The target was AP complex subunit sigma.

Target sequence: MQFMLLFSRQGKLRLQKWYVPLSDKEKKKITRELVQTMLAQKPKMCSFLEWCDLKIVYKRYASLYFCCAIEDQDNELITLEIIHRYVELLDKYFGSVSNSSIVF

Starting binder sequence: MSLREELERVREKYFELMERKRFQHFIGLVDKIMEVKARNGSISESELRRLLREFEREVAREMGRIRRDMERERREVVRRYQ

Folding the sequences together gives this model.
């Protein structure tokens, strides 16, 4: 696992976690390029992308994208399962907060 | 600032807090999975399911706490406009 990003459908980065020692400049460059690439793609059932020698596992939920960059030795199916579970929890707890205006 | 505007600010504050805390809990889940894999070479389906259940419980507990805090703050705002 190299990093995790949560960003909006408009391309605004909301949250990030980095496991690799990169400069802020490198992180911003990667984020900008990856977000643009992902927003250009058509949605599909199996949310997998190869990008710049990384495997990207991602899921779109409402107005949000959640993605994880994994290495070749990492298990894509386990990564997809935990992302699925995170997204299901968004559904569960989003309904218990007032939803009169905003979807994530 | 109107009552409506104050209540919208409270909602936005707690909505963003919930987003951050859910993400922090997810980071914790990922870190635990990585620790198991580093120690054992892999993670079994039963261990993964156990970690997922723990993650859900922790998120539910914290979301409940944050929602109660939000409702308390909303009541305080309403009281100031009475």
């Amino acid at each position: 696992m190299q990093f995790m990003l949560l960003f909006s459908r408009q391309g605004k980065l909301r949250l990030q976690k980095w496991y690799v020692p990169l400069s802020d400049k490198e992180k911003k460059k990667i984020t900008r390029e990856l977000v643009q690439t992902m927003l250009a793609q058509k949605p599909k059932m199996c949310s997998f992308l190869e990008w710049c020698d990384l495997k990207i596992v991602y899921k779109r939920y409402a107005s949000l994208y959640f993605c994880c960059a994994i290495e070749d030795q990492d298990n894509e199916l386990i990564t997809l399962e935990i992302i699925h579970r995170y997204v299901e929890l968004l559904d569960k707890y989003f309904g218990s907060v007032s939803n009169s205006s905003i979807v994530f | 600032m109107s009552l409506r505007e104050e209540l919208e600010r409270v909602r936005e504050k707690y909505f963003e807090l919930m987003e951050r805390k859910r993400f922090q809990h997810f980071i914790g889940l990922v870190d635990k999975i990585m620790e198991v894999k580093a120690r054992n070479g892999s993670i079994s389906e039963s261990e993964l399911r156990r970690l997922l259940r723990e993650f859900e419980r922790e998120v539910a507990r914290e979301m409940g706490r944050i929602r109660r805090d939000m409702e308390r703050e909303r009541r305080e705002v309403v009281r100031r406009y009475q």

All structures, and the effect of every sequence change, were inferred by computational prediction rather than measured.

## Step 1: F23->Q/A60->W

In the starting binder, F23 on helix 1 lay against the target's strand residues L15, Q16, K17 and F66, while A60 on helix 2 touched target Y93. Predicted affinity after F23->Q/A60->W stood far below that of the starting design, which remained the parent sequence.

The variant could not be placed reliably on the target. Glutamine may have been a poor substitute for a buried ring, or tryptophan too bulky for an alanine site, but the two effects could not be separated.

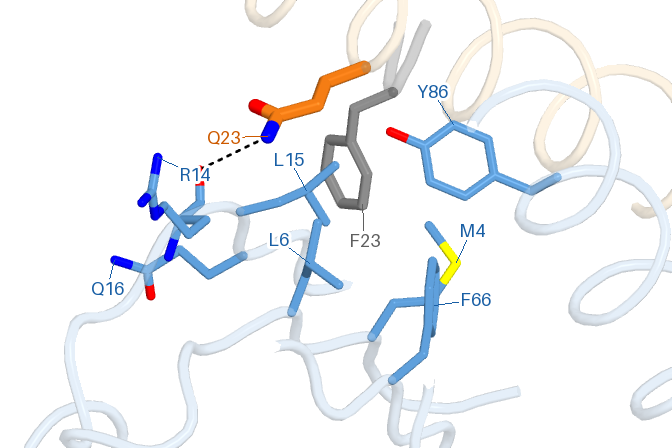
Binder F23->Q near target L15, Q16 and F66, with the old side chain gray, the new one orange and target residues blue. Only one of the repeated predictions is pictured each time, with dashes for its possible hydrogen bonds; the text counts only contacts that most of the models share.

## Step 2: R11->L

Binder R11, on helix 1, only grazed target S98 and S101. The prediction for R11->L was a steep decline in affinity from the parent sequence, which was kept.

No dependable binding arrangement emerged. Such faint original contacts did not explain so large a loss.

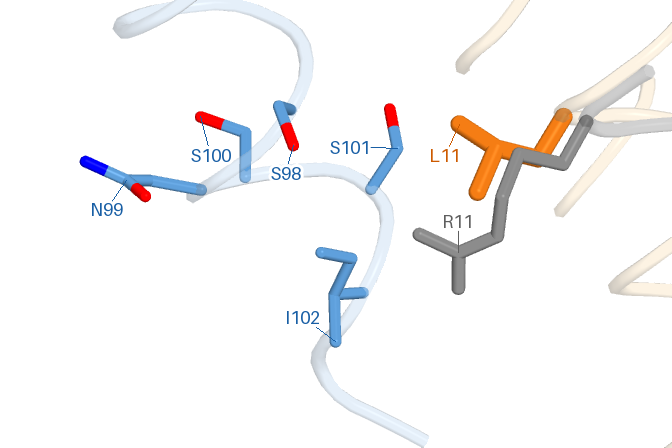
Binder R11->L beside the target stretch from S98 to I102.

## Step 3: F26->R/E56->D

Binder F26 sat among target M4, F66, I82 and Y86, and binder E56 formed a salt bridge with target R85 while touching L89. Modeling suggested that, upon F26->R/E56->D, the binder lost affinity, and neither replacement was retained.

The binder adopted a different position, with R26 against target F94 and D56 lacking a stable partner. Burying a charge among hydrophobic side chains is costly, so arginine plausibly could not occupy the phenylalanine's pocket, although D56 may also have contributed.

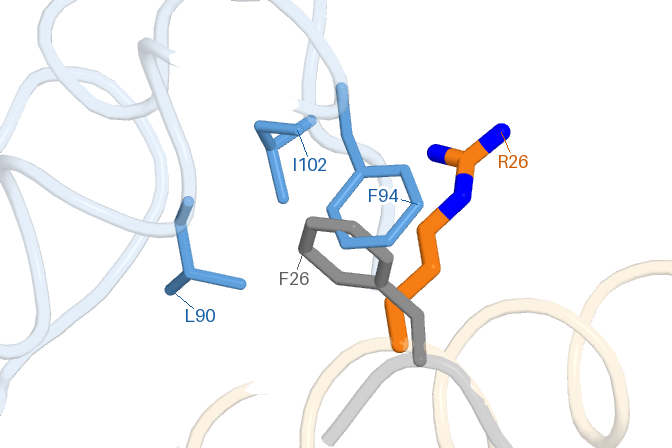
Binder F26->R with target L90, F94 and I102, the old binder superimposed on the new pose.

## Step 4: I27->V/E45->R

Binder I27 rested on target M4 and K17, whereas E45, on helix 2, had no consistent contact. With I27->V/E45->R in place, the binder was predicted to outperform the parent sequence, and both replacements were carried forward.

V27, shorter by one carbon, kept the same partners, and R45 still made no lasting contact. Elsewhere, binder E71 gained a hydrogen bond to target S100. An easier fit for valine or a more favorable surface charge might have helped, but neither was tested alone.

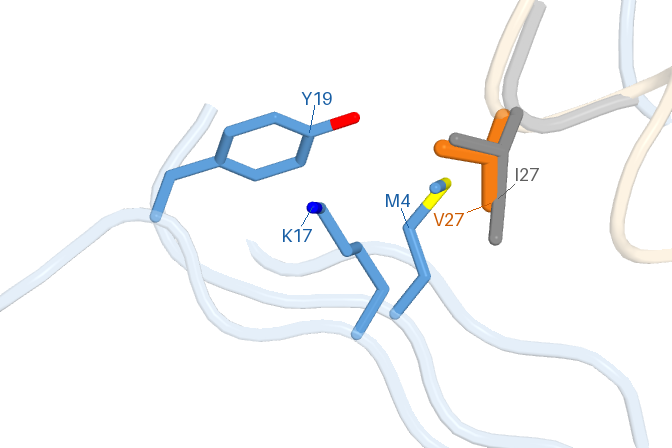
Binder I27->V beside target M4, K17 and Y19.

## Step 5: M63->F/M70->Q

On binder helix 2, M63 leaned on target Y93 and M70 brushed target S100. Computed affinity after M63->F/M70->Q stood far below that of the parent sequence, so the pair was dropped.

The prediction gave no trustworthy complex to inspect. A rigid ring may have fitted poorly where flexible methionine had adapted to the tyrosine, though a cost from Q70 could not be excluded.

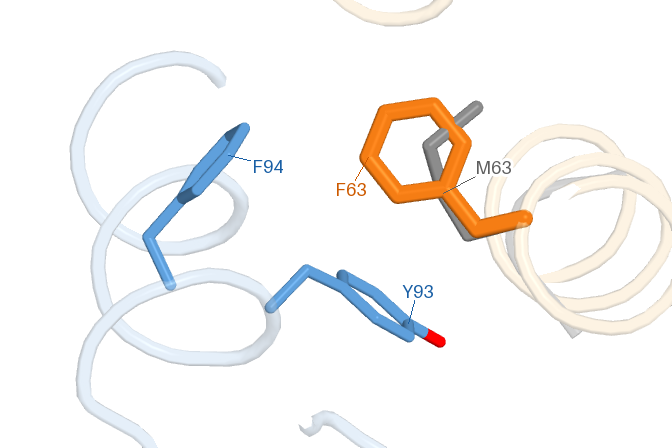
Binder M63->F next to target Y93 and F94.

## Step 6: E56->F/R74->L

Binder E56 paired with target R85 and touched L89, while binder R74 hydrogen-bonded to the backbone of target S100. The modeled result for E56->F/R74->L was a decline in affinity, leaving the parent sequence unchanged.

F56 lay against target R85 and L89, and L74 reached target I102. However, the salt bridge and backbone bond were gone, as was the bond from binder E71 to target S100. The new hydrophobic contacts apparently did not repay these polar losses.

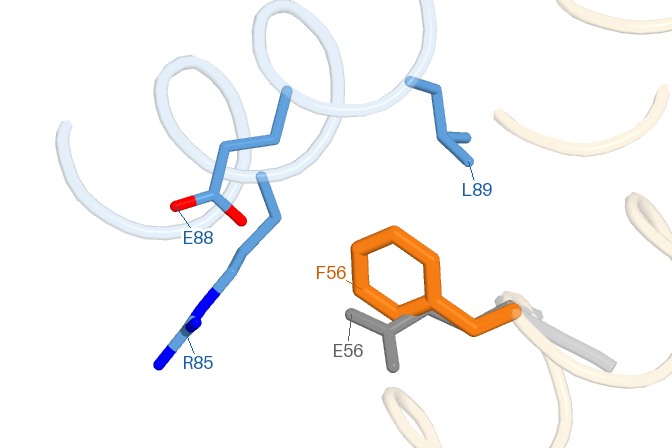
Binder E56->F with target R85, E88 and L89.

## Step 7: F15->L

The ring of binder F15, on helix 1, met target F94. Modeling suggested that, upon F15->L, the binder roughly retained its affinity, and the parent sequence stayed as it was.

The leucine contacted target V97 instead, and binder E71 lost its hydrogen bond to target S100. One hydrophobic contact seemed able to substitute for another, and the E71 bond appeared dispensable.

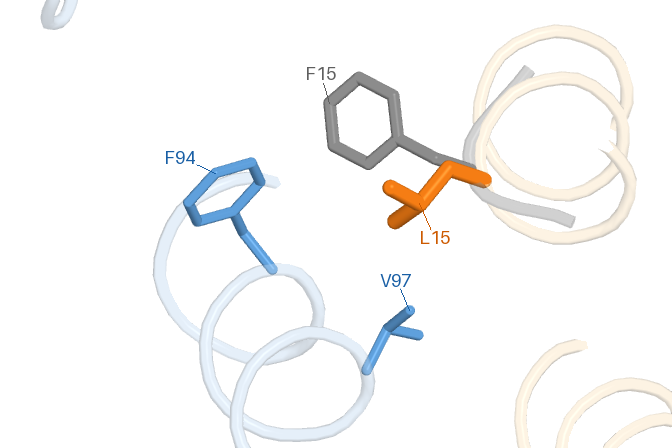
Binder F15->L near target F94 and V97.

## Step 8: E19->A/R20->H

Binder E19 lay across the target's strand residues L6, R14 and L15, forming a salt bridge with R14. Its neighbor R20 only skimmed target L15. With E19->A/R20->H in place, the binder was predicted to underperform the parent sequence by a wide margin, and the variant was discarded.

A19 scarcely reached target L15, while H20 settled against it. Binder E16 picked up a salt bridge to target R14, and binder R22 met target F94, but binder F26, L29 and V30 lost contact with target I83, I82 and M1, respectively. Removing a glutamate that supplied both charge and packing was the likelier cause, though it was not isolated.

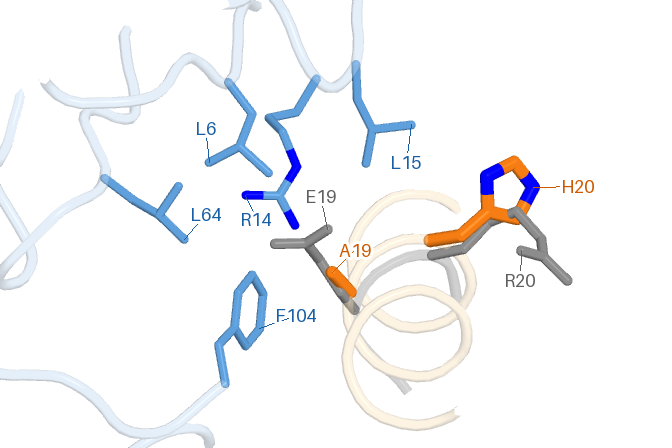
Binder E19->A/R20->H with target L6, R14 and L15.

## Step 9: E56->D

Binder E56, the partner of target R85 and L89, was shortened by one methylene group. Predicted affinity after E56->D stood below that of the parent sequence, so glutamate stayed.

D56 preserved the salt bridge but no longer reached target L89. Binder F55 gained contact with target R85, and binder E71 lost its bond to target S100. Together with step 6, this suggested that the site needed both negative charge and enough length to touch the leucine.

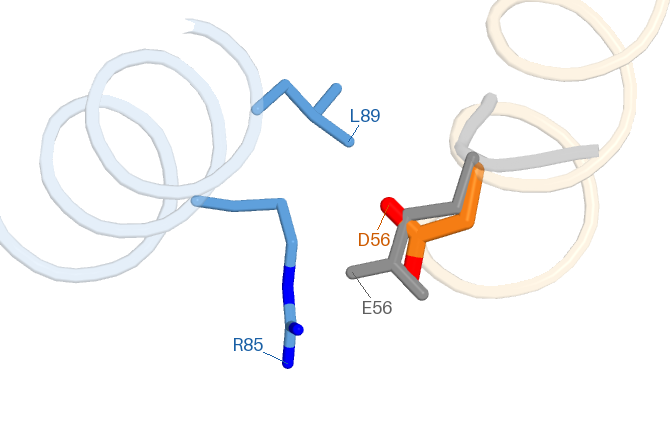
Binder E56->D beside target R85 and L89.

## Step 10: M63->Q

Binder M63, which rested on target Y93, became a polar residue of similar length. The prediction for M63->Q showed no real departure in affinity from the parent sequence, which was retained.

Q63 still lay against the tyrosine, although binder M18 lost contact with target V97. Set beside step 5, this hinted that a slender, flexible shape mattered more here than hydrophobicity.

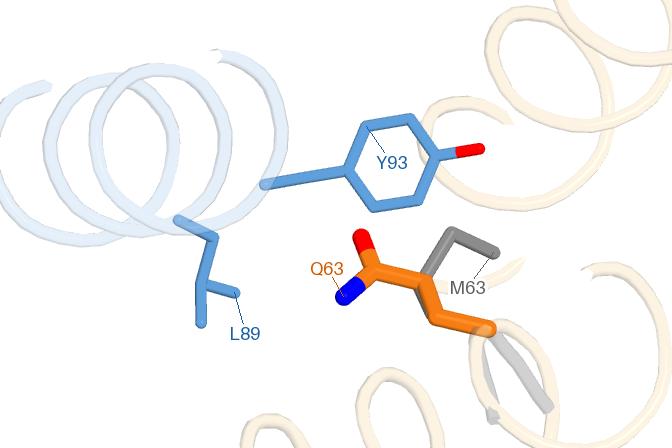
Binder M63->Q near target L89 and Y93.

## Step 11: R22->S

Binder R22, on helix 1, pressed against L90 on a target helix. Modeling suggested that, upon R22->S, the binder gained affinity, and this variant became the parent sequence.

Serine made only glancing contact with target Y86, L90 and F94. Around it, binder M18 and E19 gained contact with target F94, and farther away binder R45 formed a salt bridge with target E81. Removing a long, charged side chain from a hydrophobic patch probably let the surfaces settle together.

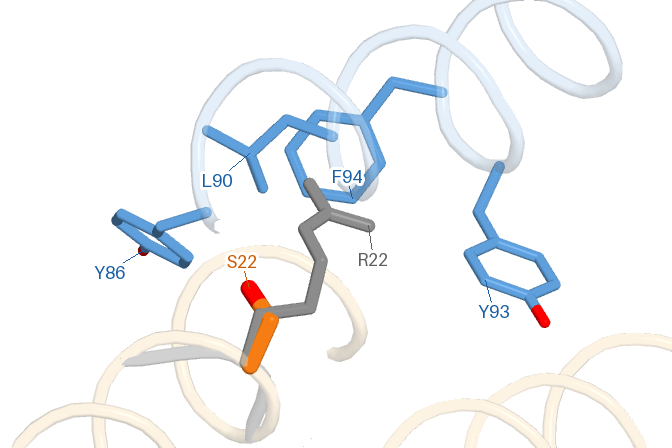
Binder R22->S among target Y86, L90, Y93 and F94.

## Step 12: R11->Y/M18->E

Binder R11 lightly touched target V97 and S98, while binder M18 nestled against target Y93, F94 and V97. With R11->Y/M18->E in place, the binder was predicted to underperform the parent sequence, and both were set aside.

Y11 reached target I102, but E18 kept only target F94. Binder R67 gained a hydrogen bond to the backbone of target Y93, while binder R45 lost its salt bridge. A carboxylate probably suited this nonpolar patch poorly, but position 11 had been sensitive in step 2, so either replacement could have been responsible.

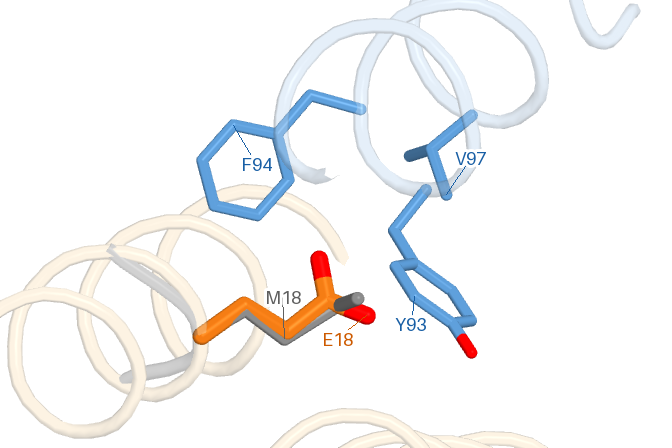
Binder M18->E with target Y93, F94 and V97.

## Step 13: F15->L/S22->L

Binder F15 contacted target F94, and binder S22 sat just within reach of target Y86, L90 and F94. Computed affinity after F15->L/S22->L stood above that of the parent sequence, and both replacements were adopted.

Binder L15 held on to target F94, while L22 fitted against target Y86, L89 and L90. Binder L7, M18 and L52 lost contact with target F104, V97 and I82, respectively. Because F15->L alone had been neutral in an earlier parent sequence, L22 was the likelier source of the gain, filling the space arginine had left without restoring its charge.

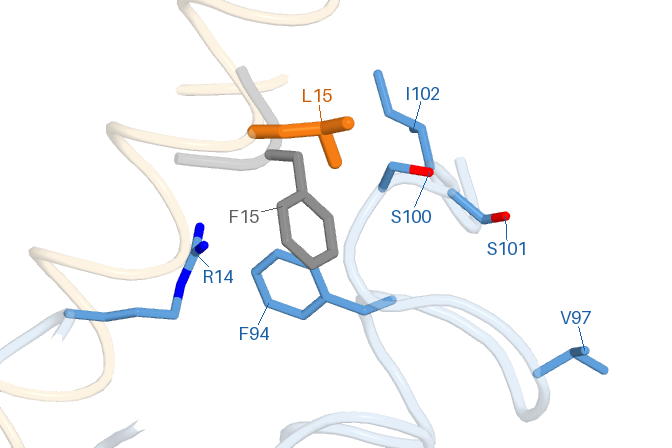
Binder F15->L near target R14, F94 and V97.

## Step 14: V27->A/L29->M

On helix 1, binder V27 touched target M4 and K17, and binder L29 touched target I82. For V27->A/L29->M, expected affinity was about the same as for the parent sequence, which was kept.

A27 retained only target K17, and M29 stayed on target I82. Target M4 lost binder V30 but gained binder F23, and binder L52 returned to target I82. These exchanges may have offset one another.

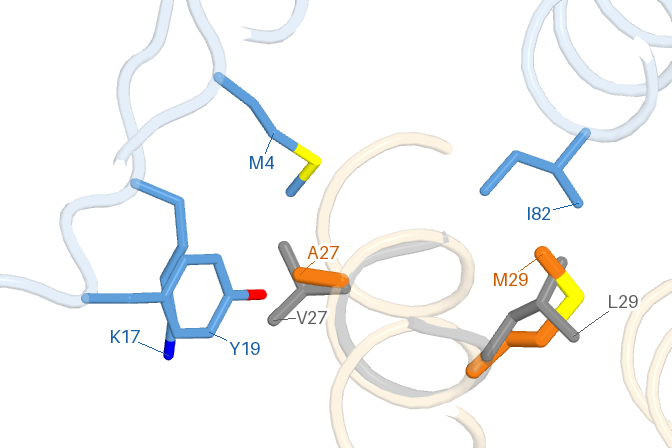
Binder V27->A/L29->M with target M4, K17, Y19 and I82.

## Step 15: R20->L/M70->Q

Binder R20 grazed target L15, and binder M70 had no persistent partner. Modeling suggested that, upon R20->L/M70->Q, the binder kept about the same affinity, and the pair was not carried forward.

L20 and Q70 remained just as peripheral, which probably explained the tolerance. In hindsight, this pointed toward M63->F in step 5 and E19->A in step 8 as the damaging replacements, without proving either.

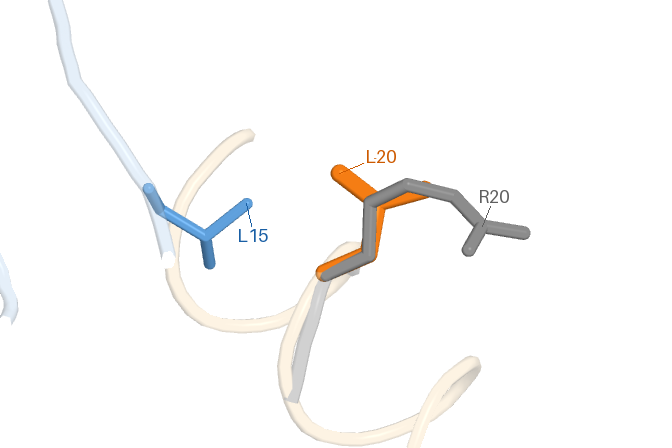
Binder R20->L beside target L15.

## Step 16: F26->I

Binder F26 bridged the target's strand residues M4 and F66 and its helix residues I82 and Y86. With F26->I in place, the binder was predicted to fall far short of the parent sequence, so phenylalanine stayed.

I26 touched target M4, I82 and Y86 but missed F66. Binder F23 gained target M4 and L6, and binder V30 gained target I82, while binder E19, L29 and L52 lost target L15, I82 and R85, respectively. Hydrophobicity alone seemed insufficient: the pocket probably needed the reach and flat shape of the ring.

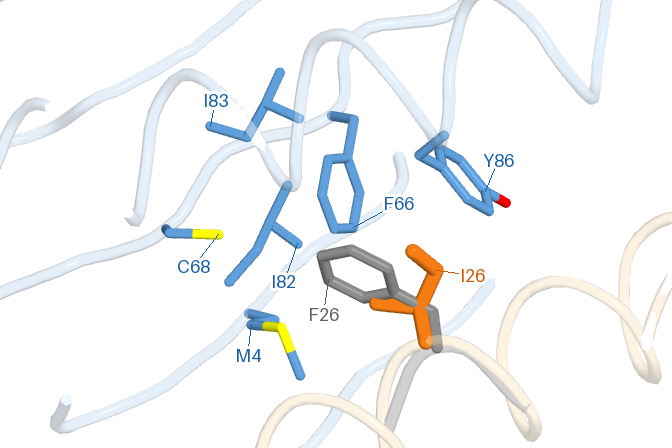
Binder F26->I among target M4, F66, I82 and Y86.

## The final design and the target's preferences

The best design came from step 13. It carried F15->L/R22->L/I27->V/E45->R and was predicted to bind far better than the starting design, with a confidently modeled interface.

Final binder sequence: MSLREELERVREKYLELMERKLFQHFVGLVDKIMEVKARNGSISRSELRRLLREFEREVAREMGRIRRDMERERREVVRRYQ

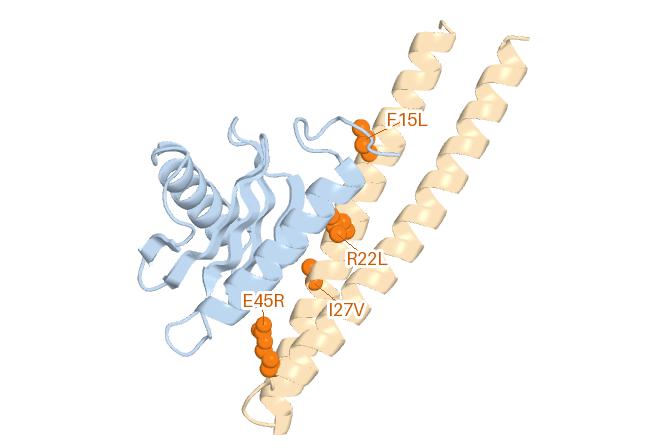
The whole final complex, with the target pale blue, the binder pale orange and side chains that differ from the start as orange spheres.

The predictions favored a largely hydrophobic face on binder helix 1. At its center were phenylalanine at 26, reaching target F66, phenylalanine at 23 on the target's strands, and leucine at 22 against target Y86, L89 and L90. Binder M18 and either leucine or phenylalanine at 15 covered the patch around target F94, while binder positions 27 and 29 accepted modest nonpolar variation.

They also favored glutamates at binder positions 19 and 56, which paired with target R14 and R85 while touching nearby leucines, and a flexible methionine or glutamine at 63 against target Y93. Changes to avoid, on these predictions, were charge at binder position 22, isoleucine at 26, aspartate at 56 and leucine at 11. Less certainly, because the replacements came in pairs, they disfavored charge at 18 or 26, alanine at 19, glutamine at 23, and bulky rings at 56, 60 or 63.